Client: The target is an Actinomycetes GNAT family N-acetyltransferase: MLTASGGLLLHPWERADAPAFLSAYQDDEIRRWHTRRPSNETQVREWFDTYRQDWEREMGGHWAITRDGGEVLGRIALRGLDFDDGIAGVAYWVLPAARGAGVASRALTSLTTWALDEIGFHRLELDHSTRNTVSCRVATKCGYLLEGTKRSAAVHDDGRHDMHLHACIRGI

The starting nanobody, numbered sequentially like the target, is: EVQLVESGGGLVQTGDSLRLSCAASGSTSSRYIRAWFRQAPGKQRELVARVFGSGSANYADFAKVRFTISRDTAKQTVYLQMSSLRPEDTAVYYCAVTGISPRYWGQGTQVTVSS

A model of the two together, with the target as the first chain:
């Protein structure tokens, strides 16, 4: 469990969170940028079981972003863990009701500080579609500097997207 | 099951150097982070240094100048070279295998630095 500013808590997904998790993939904005989607609550709970296994196997971490441990506001994850070179990736989304209040920035800052200081990663990476200007602003605000554009790097519902790569470096 | 055995501790004087060693036995991935922590009497255990699979390292502020961590992956051994030791460095030193969090701990080796 991680604490972020403004009464945000990042906690592991629990079975009771499955309806909120599933509901996120009904939102047009989340669907626009996230094409891998659960079909029902049974599948969501299977995803949560995989997240627990990933944590135990040190392959990744997956958190609900919540207001004081209650209302689900979004998702944030740490994945692609490279303990040889000290690199990991970050991904997130925020529910409509939580947008415009700095939730993504506060959660990303909290996870970033913890991953760099407590785990000791040297470099965290975040990528997003070049068309997702909101994600670009969040990344920049949180110290994830743009490093380049990966051409035709992801498939979305409306075709292939170029992807920005941002990175946040420990001690810089 | 991984077992970690520290060695090289002892009683030394201010200004001396020591090299601590930590041998791992059992099955462990060379990719995992190896680390040294220390615990002075009445204090919480604190990170000293960590080294990644590639040999890249990072250090607590107090250790940056005087201590060097290294690893020999073939021997499953990690070292902490300590120089210019001070009484404030008196502690039990523990090695650890870590990933997201510490998974395995050694039993510790005492380092005592007299004035």
């Amino acid at each position: 469990m991680l604490t972020a500013s403004g009464g945000l808590l990042l906690h592991p997904w629990e079975r009771a969170d499955a309806p909120a998790f599933l509901s996120a993939y009904q939102d047009d904005e989340i669907r626009r940028w996230h094409t891998r989607r659960p079909s029902n609550e049974t599948q969501v709970r299977e995803w949560f079981d995989t997240y627990r296994q990933d944590w135990e196997r040190e392959m990744g971490g997956h958190w609900a972003i919540t207001r004081d441990g209650g209302e689900v506001l979004g998702r944030i994850a740490l994945r692609g863990l490279d303990f040889d070179d000290g690199i990991a990736g970050v991904a997130y989304w925020v529910l409509p009701a939580a947008r415009g209040a700095g939730v993504a920035s506060r959660a990303l800052t909290s996870l970033t500080t913890w991953a760099l200081d407590e785990i000791g990663f040297h470099r965290l990476e975040l990528d997003h579609s070049t068309r997702n200007t909101v994600s670009c602003r969040v990344a920049t605000k949180c110290g994830y500097l743009l490093e380049g554009t990966k051409r035709s790097a992801a498939v979305h519902d409306d075709g292939r997207h170029d992807m920005h790569l941002h990175a946040c470096i420990r001690g810089i | 099951e991984v077992q970690l055995v520290e060695s090289g501790g002892g009683l030394v004087q201010t200004g001396d150097s020591l090299r601590l060693s930590c041998a791992a036995s059992g099955s462990t991935s060379s990719r995992y982070i190896r680390a040294w922590f220390r615990q002075a009497p009445g204090k919480q255990r604190e990170l000293v240094a960590r080294v990644f699979g590639s040999g890249s390292a990072n250090y607590a502020d107090f250790a940056k100048v005087r201590f060097t961590i290294s690893r020999d992956t073939a021997k499953q051994t990690v070292y902490l070279q300590m120089s210019s030791l001070r009484p404030e460095d008196t502690a039990v030193y523990y090695c650890a295998v870590t990933g997201i969090s510490p998974r395995y701990w050694g039993q510790g080796t005492q380092v005592t630095v007299s004035s």

Consultant: Every structure and outcome here is a computer prediction, with nothing measured in a lab.

Client: What does the swap S101K in CDR3 do?

Consultant: It gives a better predicted binder, which becomes the incumbent, our best so far. Ser101 only grazes the target's Glu58, while lysine also brushes Trp55. A positive charge may suit this acidic patch, though such light contacts explain little.

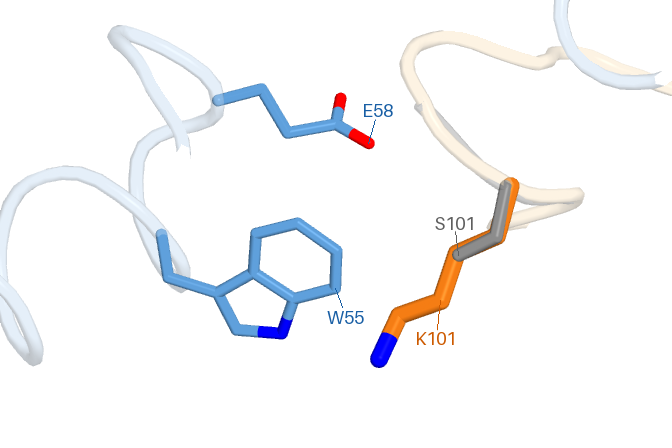
S101K near target Trp55 and Glu58, with the old side chain gray, the new orange and target residues blue. Only one of the repeated predictions is pictured each time, with dashes for its possible hydrogen bonds; the text goes by what most predictions agree on, which may be fewer bonds.

Client: And R50M in CDR2 with I100N in CDR3?

Consultant: That is a far poorer predicted binder, with no reliable placement on the target. Arg50 hydrogen-bonds to the target backbone at Glu118 and Ile119, and Ile100 nestles against target Trp55, Leu81, Trp114 and Ile119. Methionine cannot make those bonds and asparagine is polar, so either swap could be responsible.

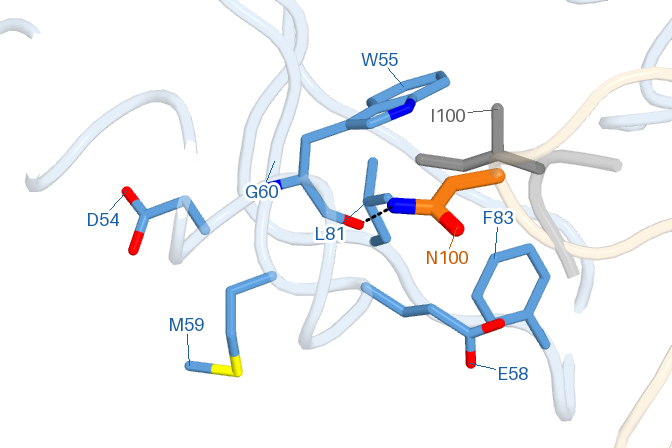
I100N amid target Trp55, Glu58, Leu81 and Phe83.

Client: How about F52H with N58E, both in CDR2?

Consultant: Predicted binding is about the same, so the incumbent stays. His52 loses phenylalanine's packing against target Phe83 but hydrogen-bonds to the Gly120 backbone. Binder position 58 moves from target Gly120 and Arg170 to His122, and Arg50 loses two backbone bonds. Gains and losses may cancel.

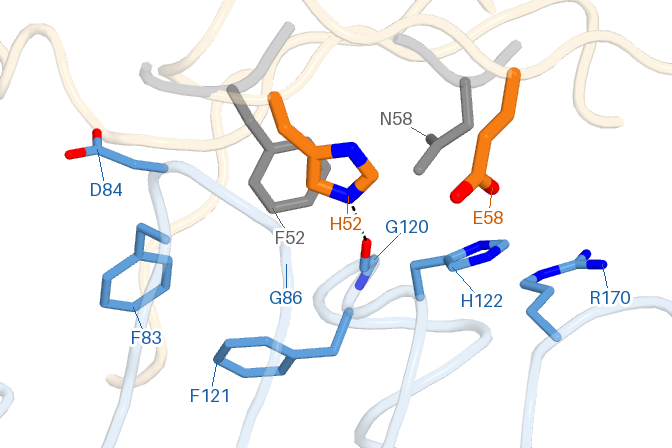
F52H and N58E beside target Phe83, Gly120, His122 and Arg170.

Client: What about F52Y alone?

Consultant: This step yields a better predicted binder and is kept. Phenylalanine rests against target Phe83, Gly86 and Gly120; tyrosine lies against Asp85 and Gly86 and hydrogen-bonds to the Gly120 backbone. A ring with a polar tip seems to suit these loops, even though Arg50 and Asn58 give up backbone bonds.

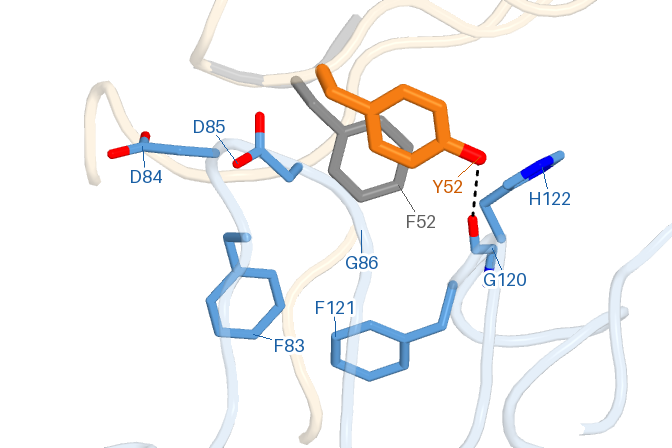
F52Y near target Asp85, Gly86 and Gly120.

Client: Suppose we combine N58D with R103K in CDR3?

Consultant: The pair is a better predicted binder, and both carry forward. Asp58 keeps asparagine's hydrogen bond to target His122, adding packing there and a salt bridge to Arg170. Lys103 retains arginine's salt bridge to target Glu118 but loses its backbone bond and packing. The new charge pair may help, but neither swap is isolated.

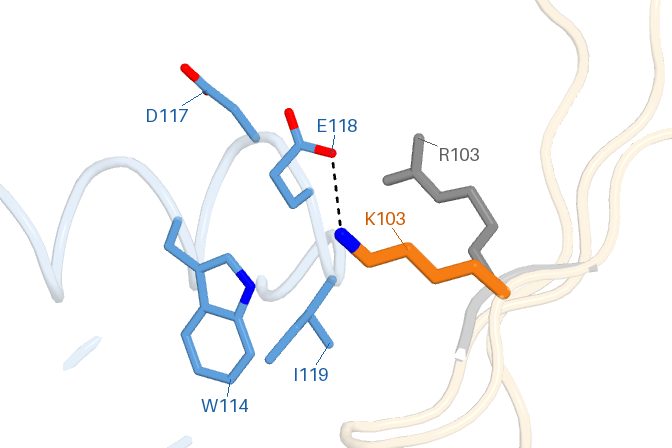
R103K beside target Glu118 and Ile119.

Client: How does R31N in CDR1 fare?

Consultant: It is an equally good predicted binder and is not adopted. Arg31 leans on target Phe83, whereas asparagine just skims Phe83 and Asp84. Lys101 and Lys103 gain bonds to the target backbone, perhaps compensating.

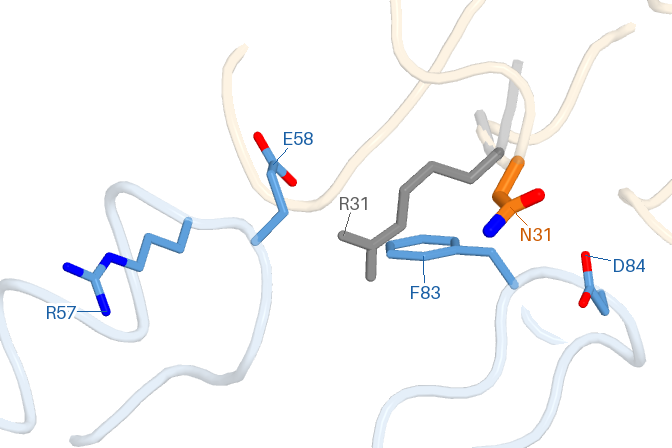
R31N near target Phe83 and Asp84.

Client: And R31M with I33W, also in CDR1?

Consultant: Together they make a poorer predicted binder. Met31 lies against target Phe83 as arginine does. Trp33 keeps isoleucine's contacts with target Phe83, Ile119 and Gly120, adding Phe121 and a bond to the Phe83 backbone. However, the binder's Arg50 and Thr98 lose backbone bonds. The bulky ring may displace its neighbors, though Met31 could contribute.

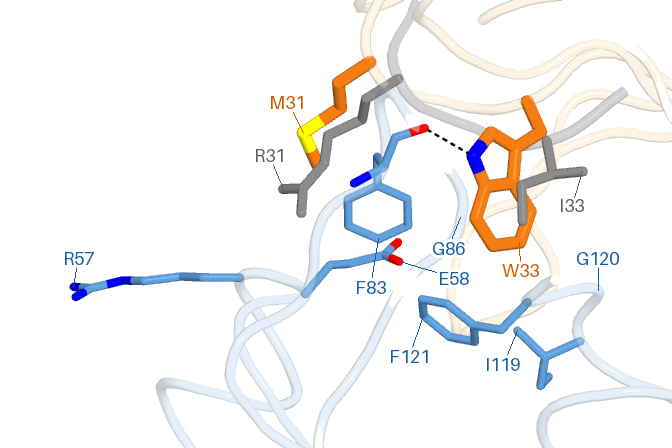
I33W and R31M near target Phe83, Ile119, Gly120 and Phe121.

Client: What does I33M do by itself?

Consultant: The result is a far poorer predicted binder. Methionine touches the same target residues, Phe83, Ile119 and Gly120, while the binder's Tyr32 and Arg50 lose hydrogen bonds and Thr98 loses packing. Isoleucine's compact, branched shape may matter, but the contacts hardly explain so large a drop.

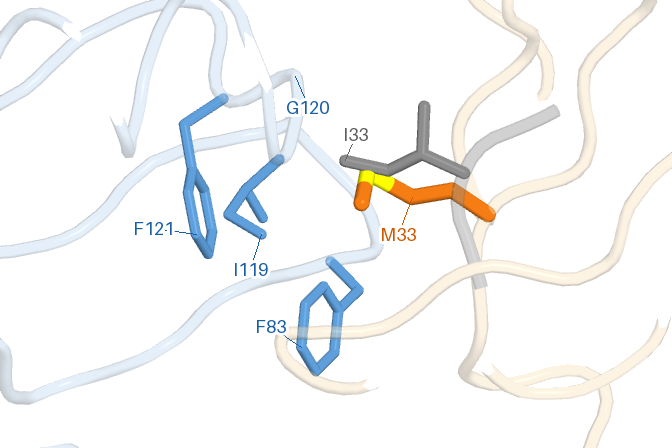
I33M against target Phe83, Ile119 and Gly120.

Client: What if we revert with K101S?

Consultant: It is a comparable predicted binder, so lysine stays. Lys101 now forms a salt bridge with target Glu56; serine gives that up but hydrogen-bonds to Glu58, and both touch Trp55. Lysine's earlier advantage apparently depends on the surrounding design.

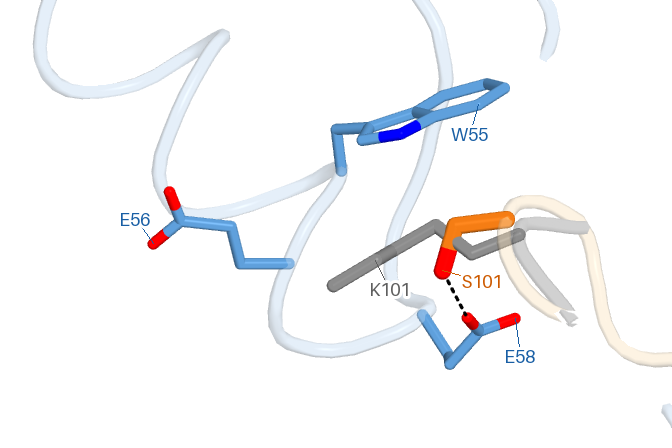
K101S beside target Trp55, Glu56 and Glu58.

Client: How does Y52V turn out?

Consultant: It makes a far poorer predicted binder, without a dependable docked position. Tyr52 contacts target Gly86 and His122 and bonds to the Gly120 backbone. Valine is probably too short to span that surface, which phenylalanine, histidine and tyrosine all cover with a flat ring.

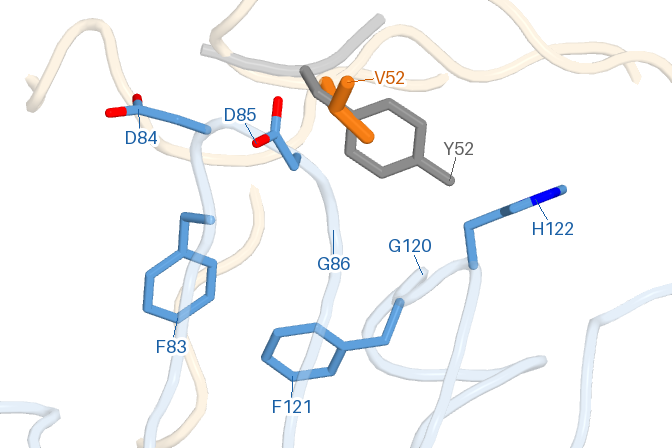
Y52V near target Gly86, Gly120 and His122.

Client: What about Y32F in CDR1 with P102F in CDR3?

Consultant: A better predicted binder emerges and becomes the incumbent. Phe32 loses tyrosine's hydrogen bond to target Glu58 but stays against it. Phe102 also packs there and adds a bond through its backbone, plausibly using the amide hydrogen that proline lacks. Ile100 gains contact with target Trp114. The credit belongs to the pair.

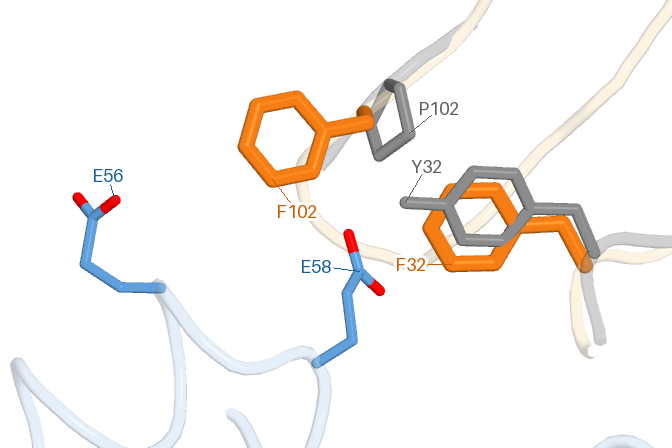
P102F and Y32F near target Glu56 and Glu58.

Client: And D58Y?

Consultant: Predicted binding holds level, and aspartate stays. Tyrosine trades the hydrogen bond to target His122 for packing against His122 and Arg170. Aspartate's salt bridge is already absent in the incumbent, so negative charge here seems optional.

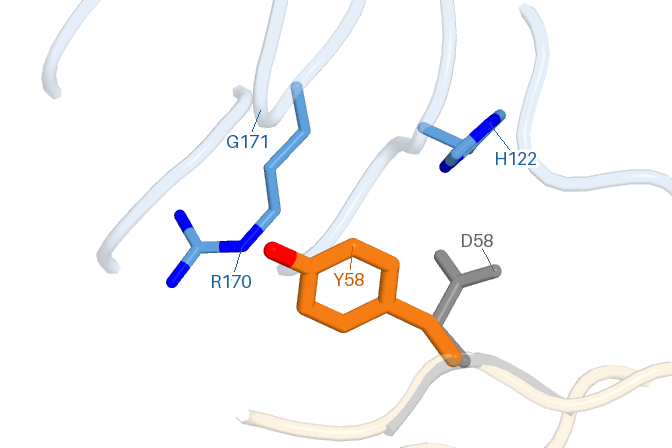
D58Y beside target His122 and Arg170.

Client: What happens with S56G in CDR2?

Consultant: It is neither a better nor a poorer predicted binder. Ser56 only brushes target Asp84, and glycine makes no lasting contact, so this side chain probably contributes little.

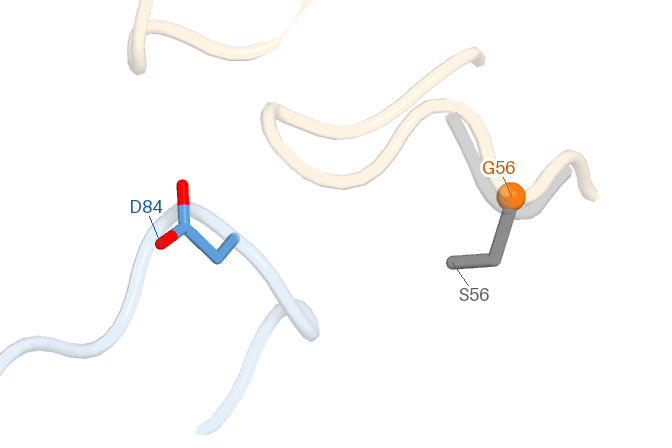
S56G near target Asp84.

Client: How about F32D with G99A in CDR3?

Consultant: They give a similar predicted binder and are left out. Asp32 abandons target Glu58, perhaps repelled by its charge, and the binder's Phe102 loses hold there too. Ala99 presses on target Glu58 and Phe83, which glycine only grazes, possibly offsetting the loss.

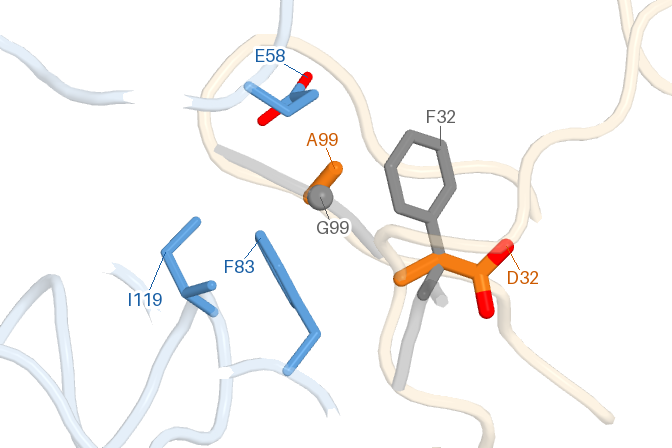
G99A and F32D near target Glu58, Phe83 and Ile119.

Client: What does I100E do?

Consultant: That swap produces a far poorer predicted binder, with no trustworthy pose. Ile100 fills a largely hydrophobic pocket lined by target Trp55, Leu81, Trp114 and Phe121. Burying a charge there, beside target Glu58, is likely costly. The earlier variant containing Asn100 fits the same dislike of polar groups.

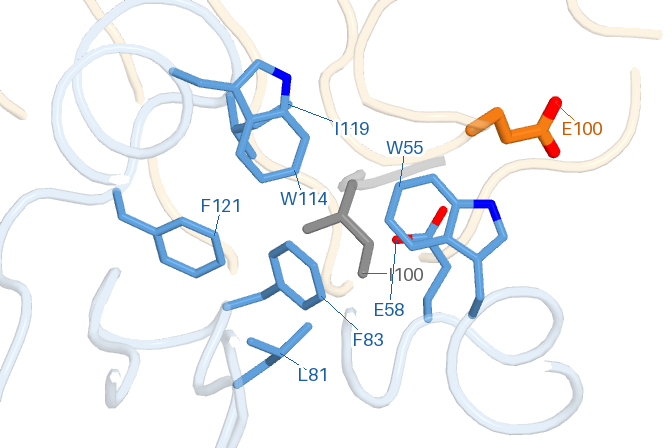
I100E, overlaid on the earlier design's pose, among target Trp55, Leu81, Trp114 and Phe121.

Client: And I33Q?

Consultant: Glutamine makes a poorer predicted binder. It keeps target Gly120 and bonds to the Ile119 backbone, but loses isoleucine's packing on Phe83. Arg50 again loses its bond to the target's Asp117 backbone, as with tryptophan and methionine, suggesting that longer side chains disturb the local fit.

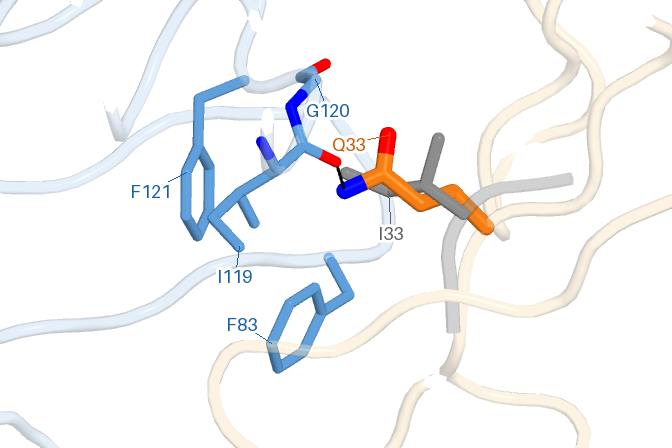
I33Q near target Phe83, Ile119 and Gly120.

Client: What about S54Q in CDR2?

Consultant: It is much the same as a predicted binder, so serine remains. Glutamine drops one hydrogen bond to target Asp84 but preserves the packing and the backbone-to-backbone bond, which probably matters more than the side chain.

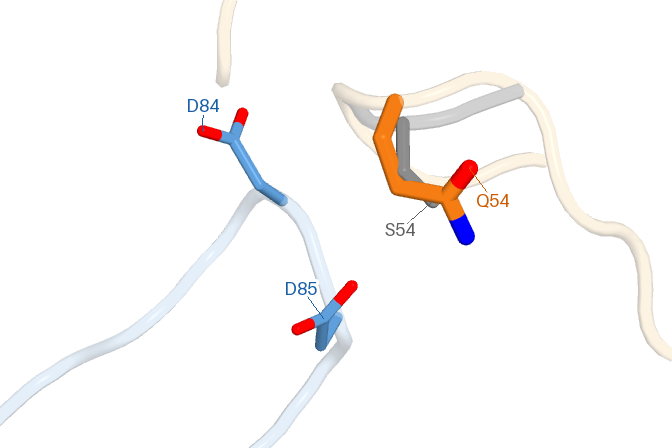
S54Q beside target Asp84 and Asp85.

Client: And going back with K103R?

Consultant: This is an equivalent predicted binder, and the incumbent stands. Lysine lies against target Glu118 and Ile119; arginine keeps the Ile119 contact and forms a salt bridge with Glu118. Either long, positive side chain appears to serve.

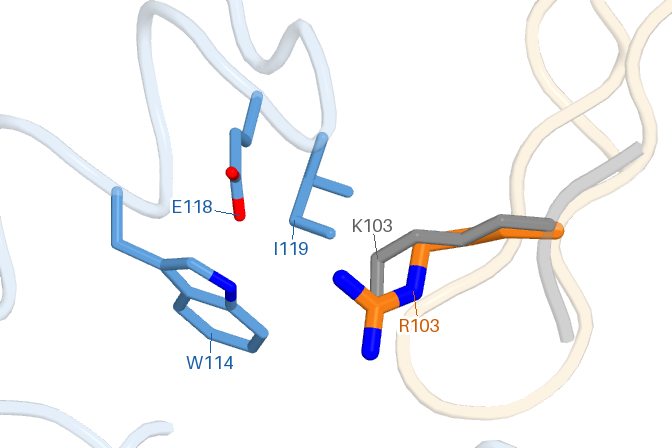
K103R near target Trp114, Glu118 and Ile119.

Client: Which design comes out best overall?

Consultant: The one carrying Y32F, F52Y, N58D, S101K, P102F and R103K, a far better predicted binder than the start, with a confidently modelled interface: EVQLVESGGGLVQTGDSLRLSCAASGSTSSRFIRAWFRQAPGKQRELVARVYGSGSADYADFAKVRFTISRDTAKQTVYLQMSSLRPEDTAVYYCAVTGIKFKYWGQGTQVTVSS

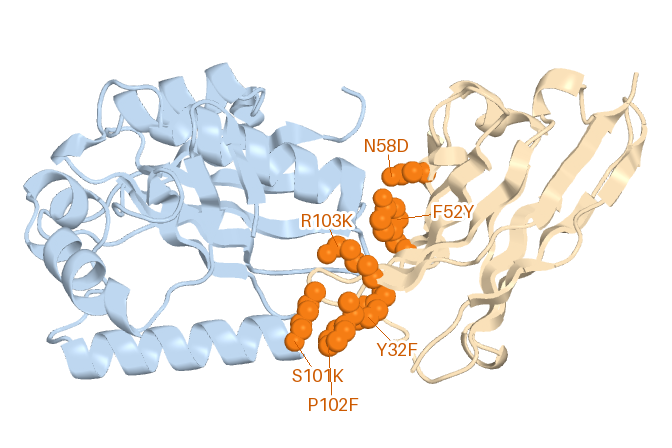
The final complex, with the target pale blue, the binder pale orange and side chains changed from the start as orange spheres.

Client: So what does this target want from a binder?

Consultant: The predictions favor hydrophobic Ile100 in the pocket formed by target Trp55, Leu81, Trp114 and Phe121, and compact Ile33 against target Phe83 and Gly120. Binder position 52 wants a ring, preferably tyrosine, bonding to the target's Gly120 backbone.

Around these anchors, the binder's Gly53 and Ser54 pair with the target backbone at Phe83 and Asp84, while Arg50 and Thr98 bond to it at Asp117 and Ile119. Phe32 and Phe102 are favored as a pair beside target Glu58. Positive side chains at binder positions 101 and 103 suit the target's Glu56 and Glu118, although serine also serves at 101. Binder positions 31, 54, 56 and 58 tolerate some variation.

The predictions argue against polar or charged residues at 100, longer or bulkier ones at 33, and a small one like valine at 52. Extra hydrogen bonds or salt bridges do not by themselves promise a better predicted binder.